Scientist: The surface this nanobody covers is a helix face and the neighbouring strands and loops of an HTH gntR-type domain-containing protein from Actinomycetes.

The target is: MNFQPDAEIDHEGPVTPYQQLAGILRARIKRGDWQPNRAISSETQLVQQYGLARTTVRRAIAVLVEEGLVFTVPQRGTYVAPQPEGSDGE

The starting binder is: QVQLQESGGGLVQAGGSLRLSCAASGRTSGIYTMGWFRKAPGKEREFVAAIFLKTGSTYYADSVKGRFAFSRDNAKNTVYLQMNSLKPEDTAVYYCVALGVERDDDGGLQLFDYWGQGTQVTVSS

Colleague: All structures and outcomes here are computed predictions, with nothing measured in a lab. Numbering runs sequentially along each chain, without an antibody scheme. The binder's CDR3 lies against target helix residues A62, V65 and E66, its CDR2 meets target F71, and its framework covers target V73 and P74.

Scientist: Take G108Y/L109P in CDR3. G108 grazes target R59, and L109 rests on target A62, V63 and E66. What happens?

Colleague: The modelled interface improves, and this mutant becomes the current lead. Both new residues contact target Y18 and R59, and P109 retains A62. Tyrosine may add surface while proline stiffens the loop, but their effects aren't separated.

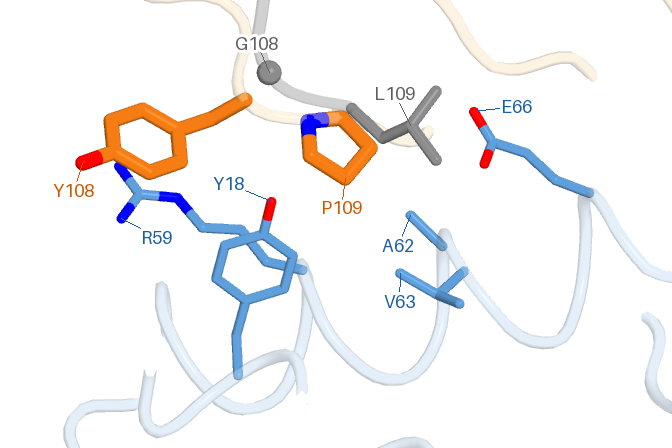
G108Y/L109P near target Y18, R59 and A62, with old side chains gray, new ones orange and target residues blue. Dashes in these pictures mark polar contacts in a single prediction; the discussion ignores those that don't recur across predictions.

Scientist: What about Y108G/D113H? It removes the ring beside target Y18 and R59 and replaces a CDR3 aspartate lying against target P74.

Colleague: It ranks about the same, so the lead stays. G108 only brushes those neighbours, while H113 keeps P74 and hydrogen-bonds to target T72. Either the tyrosine matters little or the histidine compensates.

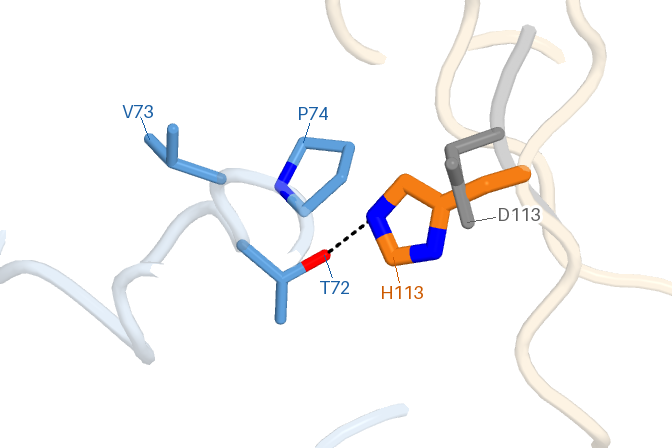
D113H beside target T72, V73 and P74.

Scientist: And V101I/P109N? In CDR3, V101 touches target A62 and E66, and P109 touches target Y18, R59 and A62.

Colleague: That ranks far worse. The binder can't be placed reliably, so there are no contacts to explain why.

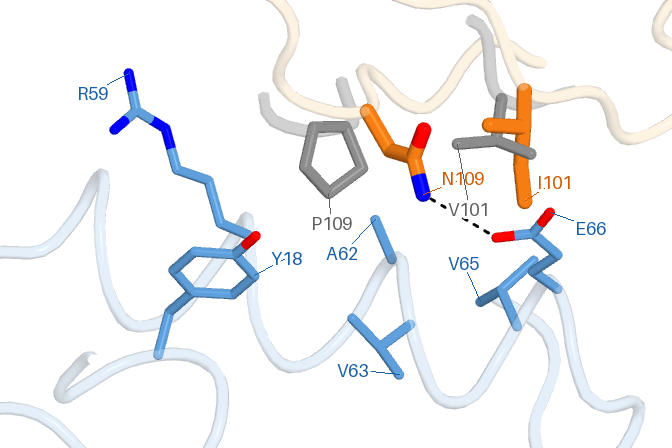
V101I/P109N with target Y18, A62 and E66.

Scientist: Y32H/P109V replaces that same proline and a CDR1 tyrosine that skims target V65. How does it fare?

Colleague: The ranking hardly moves. The binder shifts, putting H32 on target V65 and F71, and V109 on target A62 and E66. Proline apparently isn't essential.

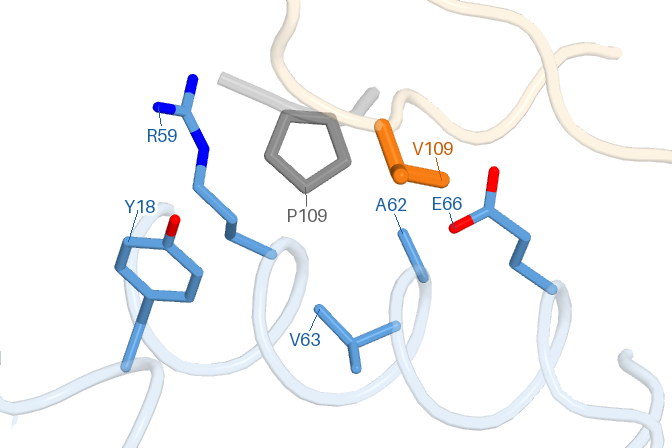
P109V near target Y18, A62 and E66.

Scientist: What of Y32V/V101Q, changing the tyrosine near target V65 and the valine on target A62 and E66?

Colleague: The modelled interface deteriorates sharply, leaving no trustworthy arrangement. Both mutants replacing V101 fare badly, hinting that this helix face prefers a small nonpolar residue, though each carries another substitution.

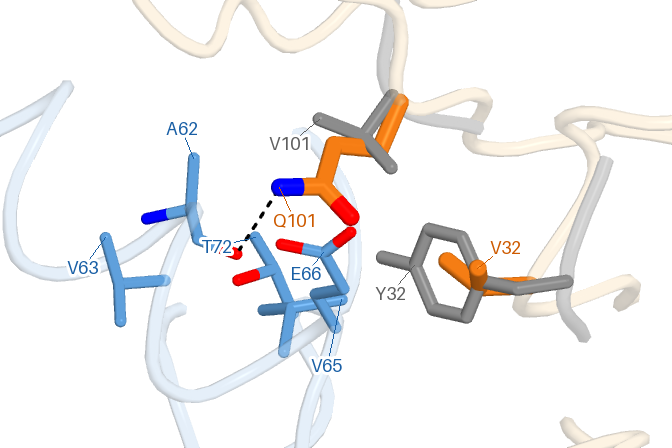
Y32V/V101Q with target A62, V65 and E66.

Scientist: In CDR3, L99 lightly touches target T72, and R103 forms a salt bridge with target E66. What does L99Y/R103S do?

Colleague: It comes out level with the lead. Y99 meets target P74, S103 has no stable partner, and the binder repositions, bringing its F47 onto target V73 and R76. Those gains may offset the missing salt bridge.

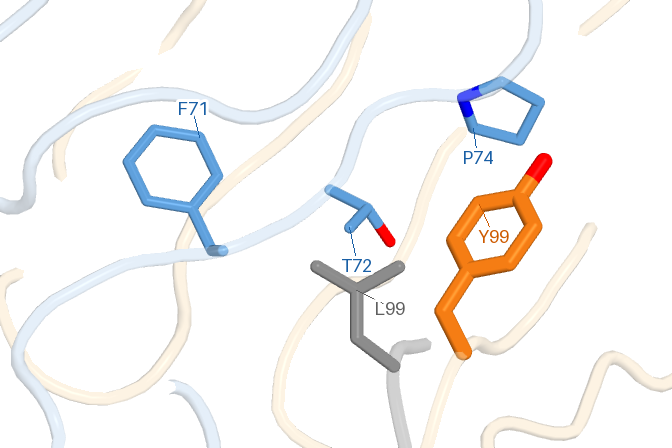
L99Y beside target F71, T72 and P74.

Scientist: Suppose the pair facing target Y18 and R59 becomes acidic, with Y108E/P109E?

Colleague: The mutant is predicted to bind much more weakly, and its placement is too uncertain to read contacts. Despite the nearby arginine, two adjacent charges may be costly to bury on this partly nonpolar patch.

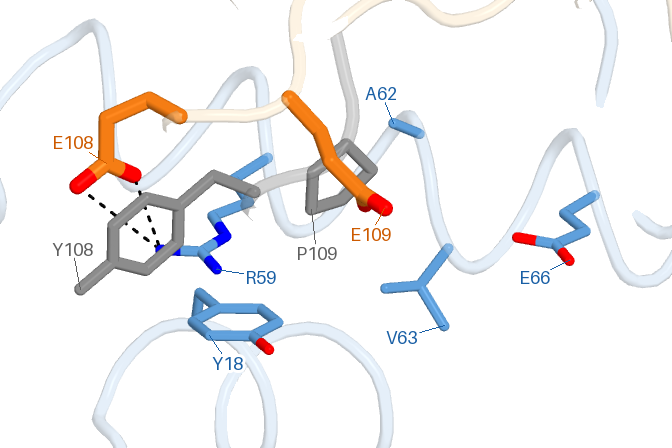
Y108E/P109E with target Y18, R59 and A62.

Scientist: How about L111I/D113E in CDR3? L111 sits on target I61, A62 and V65, and D113 on target P74.

Colleague: It ranks better and becomes the current lead. I111 keeps A62 and V65, and E113 keeps P74. Binder F47 gains target V73, and binder L99 gains target T72. Isoleucine's different branching may help the loop settle, though the glutamate could also be responsible.

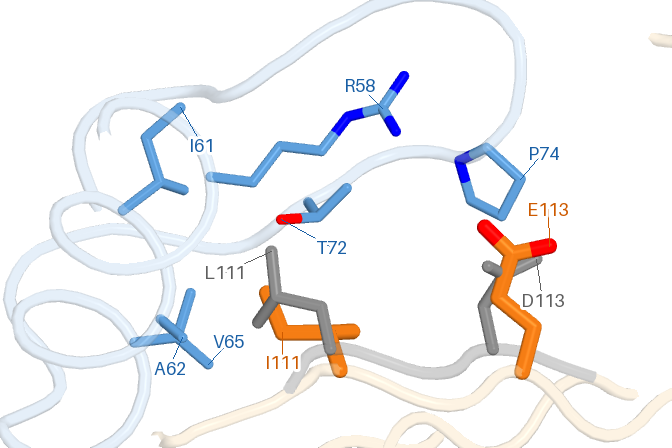
L111I/D113E near target I61, A62, V65 and P74.

Scientist: Then S57M/I111Y? S57 in CDR2 grazes target P82 and P84, while I111 contacts target A62 and V65.

Colleague: Predicted binding weakens. M57 lies on P82, and Y111 spreads over target R58, I61, A62 and T72, hydrogen-bonding to the A62 backbone. But binder Y59, L99 and E113 lose contacts, so the added bulk may displace neighbours.

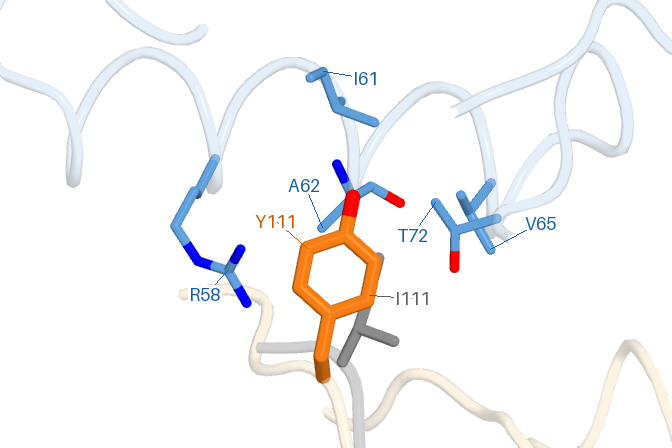
I111Y among target R58, I61, A62 and T72.

Scientist: F52 in CDR2 rests on target G68, and R103 pairs with target E66. What follows from F52A/R103Y?

Colleague: The modelled interface deteriorates. The binder moves, A52 finds no lasting contact, and Y103 offers E66 a hydrogen bond in place of the salt bridge. Losing either the ring or the charge could matter.

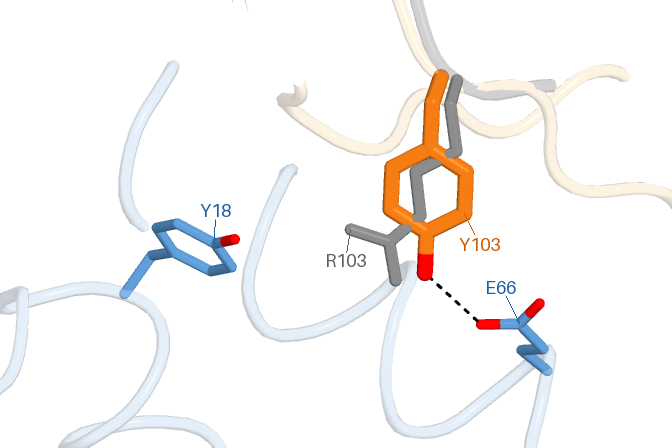
R103Y with target Y18 and E66.

Scientist: And V97L/V101L in CDR3, where V97 just reaches target P74 and V101 contacts target E66?

Colleague: It ranks worse. L97 settles against P74, and L101 touches target A62 as well as E66, so the contacts don't explain the decline.

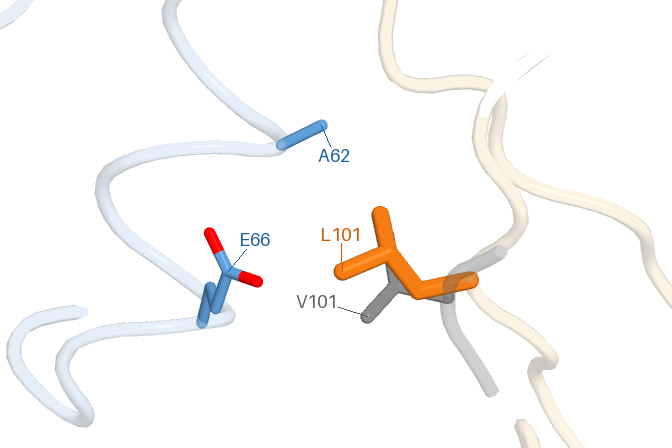
V101L beside target A62 and E66.

Scientist: K54R/T55V changes two CDR2 residues with no consistent target contact. What is the result?

Colleague: The modelled interface improves greatly, making this the current lead. R54 skims target V65 through G68, and V55 lies on target P84. Binder Y32 now rests on target T72, binder T33 hydrogen-bonds to that residue's backbone, and binder F52 gains target P82. Valine plausibly suits the nonpolar proline ring, and arginine the acidic target E66 and E67, but neither earns sole credit.

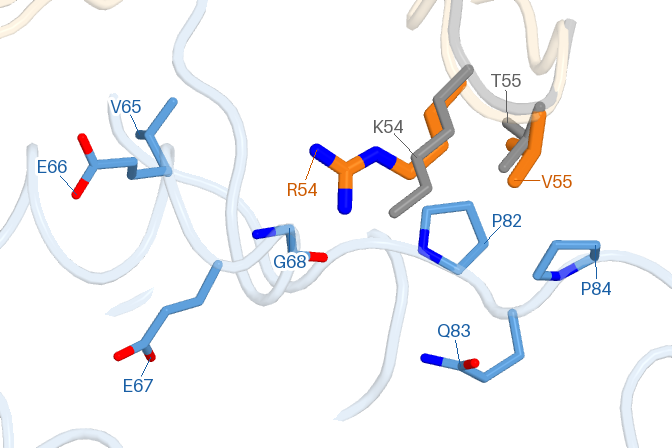
K54R/T55V near target E66, E67 and P84, with the old binder laid onto the new pose.

Scientist: What if P109L/I111L restores the original leucines? P109 now touches target Y18, A62 and V63, and I111 touches A62.

Colleague: That ranks far worse. L109 trades Y18 for target E66, and L111 adds target I61 and V65, but the Y32 packing and T33 hydrogen bond at target T72 disappear. Longer side chains on the helix may pull CDR1 from the strand.

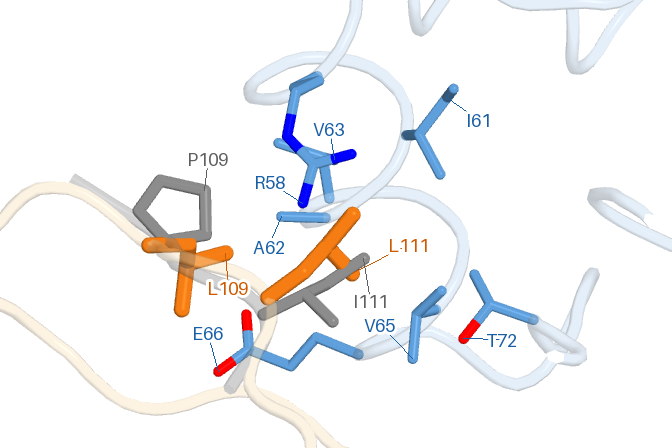
P109L/I111L with target I61, A62, V65 and E66.

Scientist: F52A/P109L changes that proline along with the phenylalanine now on target F71, A81 and P82. How does it compare?

Colleague: It is predicted to bind much more weakly. A52 keeps only F71, and L109 contacts target A62, V63 and E66. Binder Y32 loses its hydrogen bond and binder R103 its salt bridge. Both F52A mutants decline, suggesting the ring provides useful coverage.

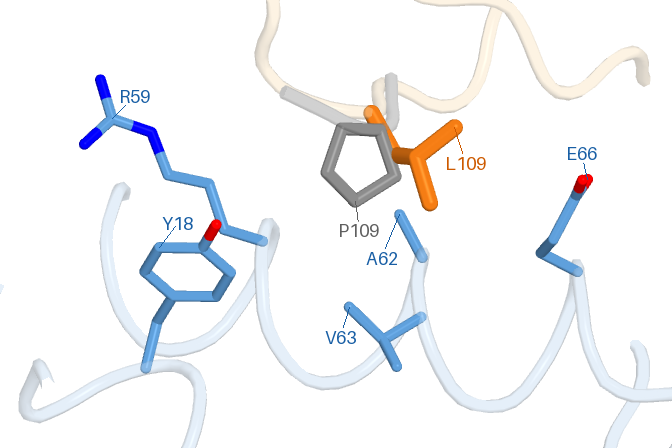
P109L near target Y18, A62, V63 and E66.

Scientist: And Y32K/V55T? Y32 lies against target V65, F71 and T72, hydrogen-bonding to T72, while V55 meets target P84.

Colleague: This mutant ranks worse. K32 contacts target E66 instead, T55 retains P84, and binder T33 and L99 lose their hold on T72. Lysine may be drawn toward the acid, though threonine's polarity could also contribute.

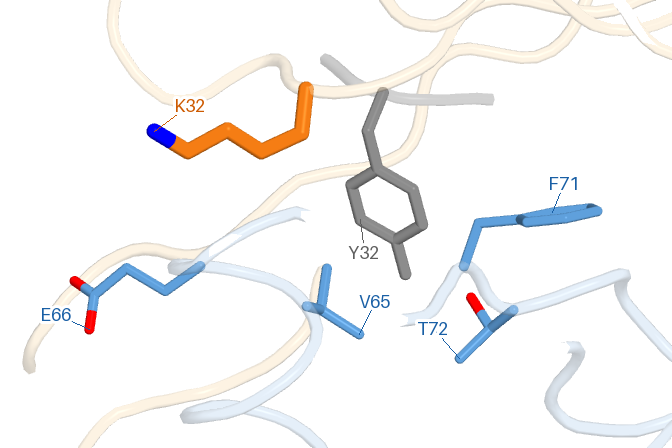
Y32K among target V65, E66, F71 and T72.

Scientist: What about L99V/P109L, with L99 on target T72 and P74, and P109 on target Y18, A62 and V63?

Colleague: Predicted binding is essentially unchanged. V99 keeps P74, L109 again trades Y18 for target E66, and the R103 salt bridge goes. Leucine can evidently fit at 109, so the earlier drops probably involve the accompanying I111L and F52A.

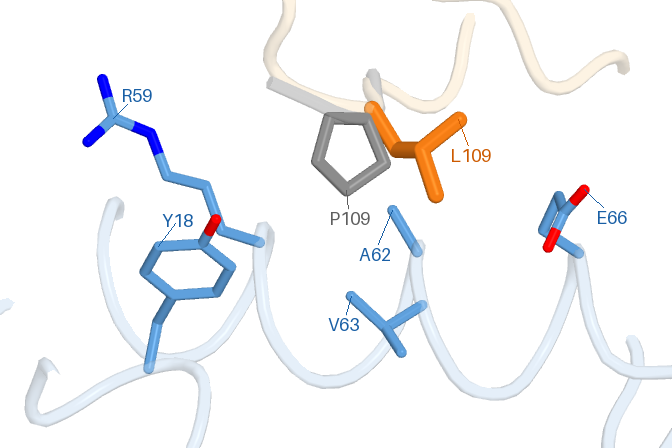
P109L beside target Y18, A62, V63 and E66.

Scientist: Y32L/Y108N replaces two tyrosines, one on target V65, F71 and T72, the other on target Y18 and R59. What then?

Colleague: The modelled interface deteriorates markedly. L32 keeps only V65, and N108 only R59. Binder T33 loses its hydrogen bond, and binder F52 leaves target A81 and P82, so the disturbance seems to spread into CDR2.

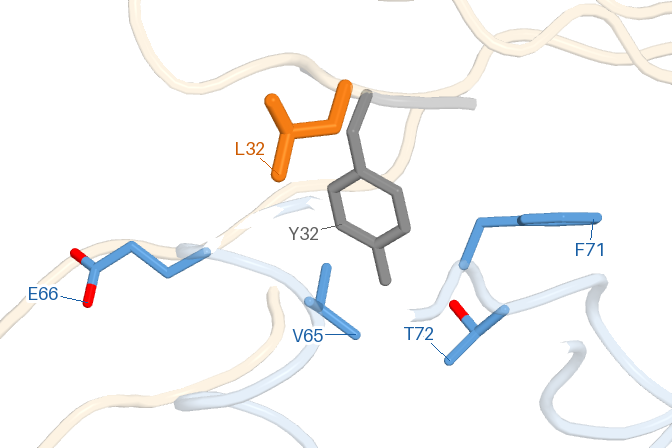
Y32L near target V65, F71 and T72.

Scientist: And Y32S/Y108V, replacing the same tyrosines at the same contacts?

Colleague: It ranks about even with the lead. S32 only brushes target V65 and F71, V108 keeps target R59, and the T33 hydrogen bond goes again. Neither ring nor that bond seems indispensable. Binder F52 keeps its contacts here, which may partly explain the difference.

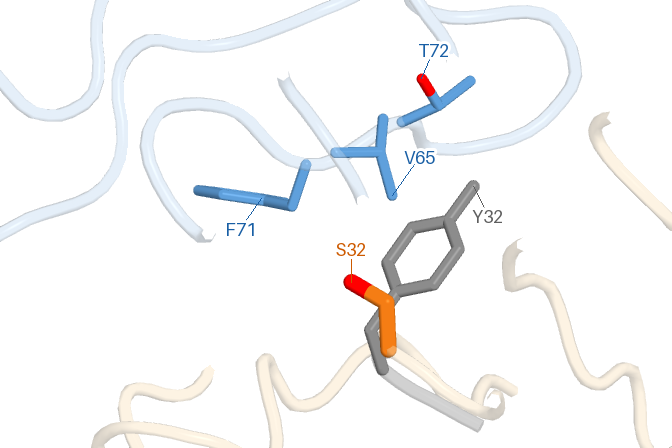
Y32S beside target V65, F71 and T72.

Scientist: What does S57A/I111M do, given that S57 grazes target P82 and I111 sits on target A62?

Colleague: It ranks worse. A57 still grazes P82, while M111 extends to target R58 and I61. Binder Y32 and T33 lose contacts with target T72, and binder V97 leaves target P74. A longer residue at 111 may again unsettle the strand side.

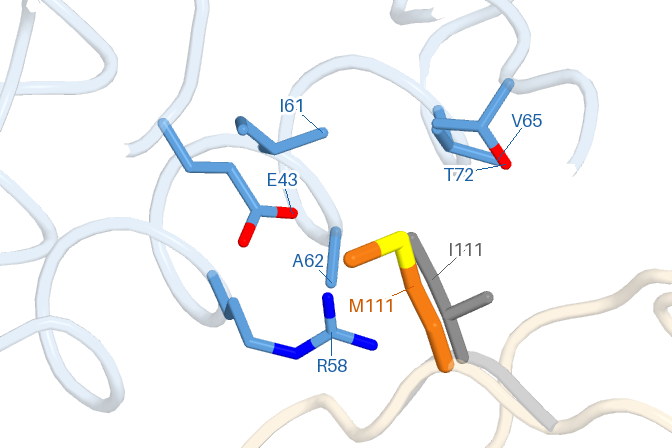
I111M among target R58, I61, A62 and T72.

Scientist: Which design is best overall?

Colleague: The one carrying G108Y/L109P, L111I/D113E and K54R/T55V. It ranks far better than the start, with a moderately confident predicted interface.

Its sequence is: QVQLQESGGGLVQAGGSLRLSCAASGRTSGIYTMGWFRKAPGKEREFVAAIFLRVGSTYYADSVKGRFAFSRDNAKNTVYLQMNSLKPEDTAVYYCVALGVERDDDGYPQIFEYWGQGTQVTVSS

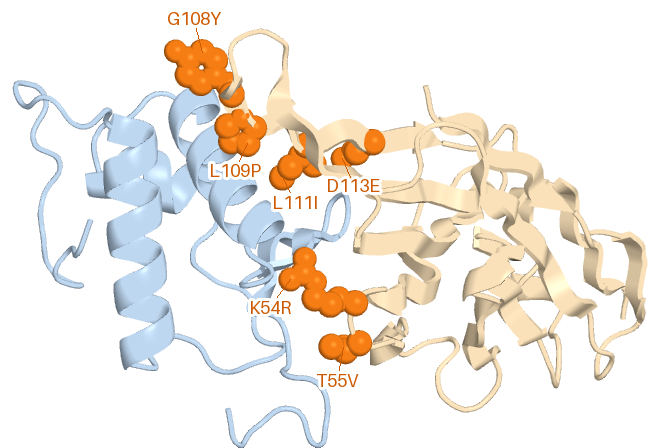
The final complex, target pale blue and binder pale orange, with side chains that differ from the start as orange spheres.

Scientist: So what does this target want from a binder?

Colleague: The predictions favor largely nonpolar coverage of helix, strand and proline-rich loop together, though paired substitutions make each position's role an inference. In CDR2, they favor aromatic F52 against target F71, A81 and P82, and the pairing of R54 near the helix's acidic end with V55 on target P84. Framework aromatics F37, F47 and W115 cover target V73 through R76.

On the helix, they favor compact, branched V101 and I111, with proline, valine or leucine tolerated at 109. Binder Y32 on target T72, Y108 on target Y18 and R59, and R103 on target E66 all take part, yet each is replaceable in some combination.

The predictions argue against longer side chains at 101 or 111, alanine at 52, and paired acids at 108 and 109. Extra contact on the helix tends not to pay when it costs the binder its fit along the strand.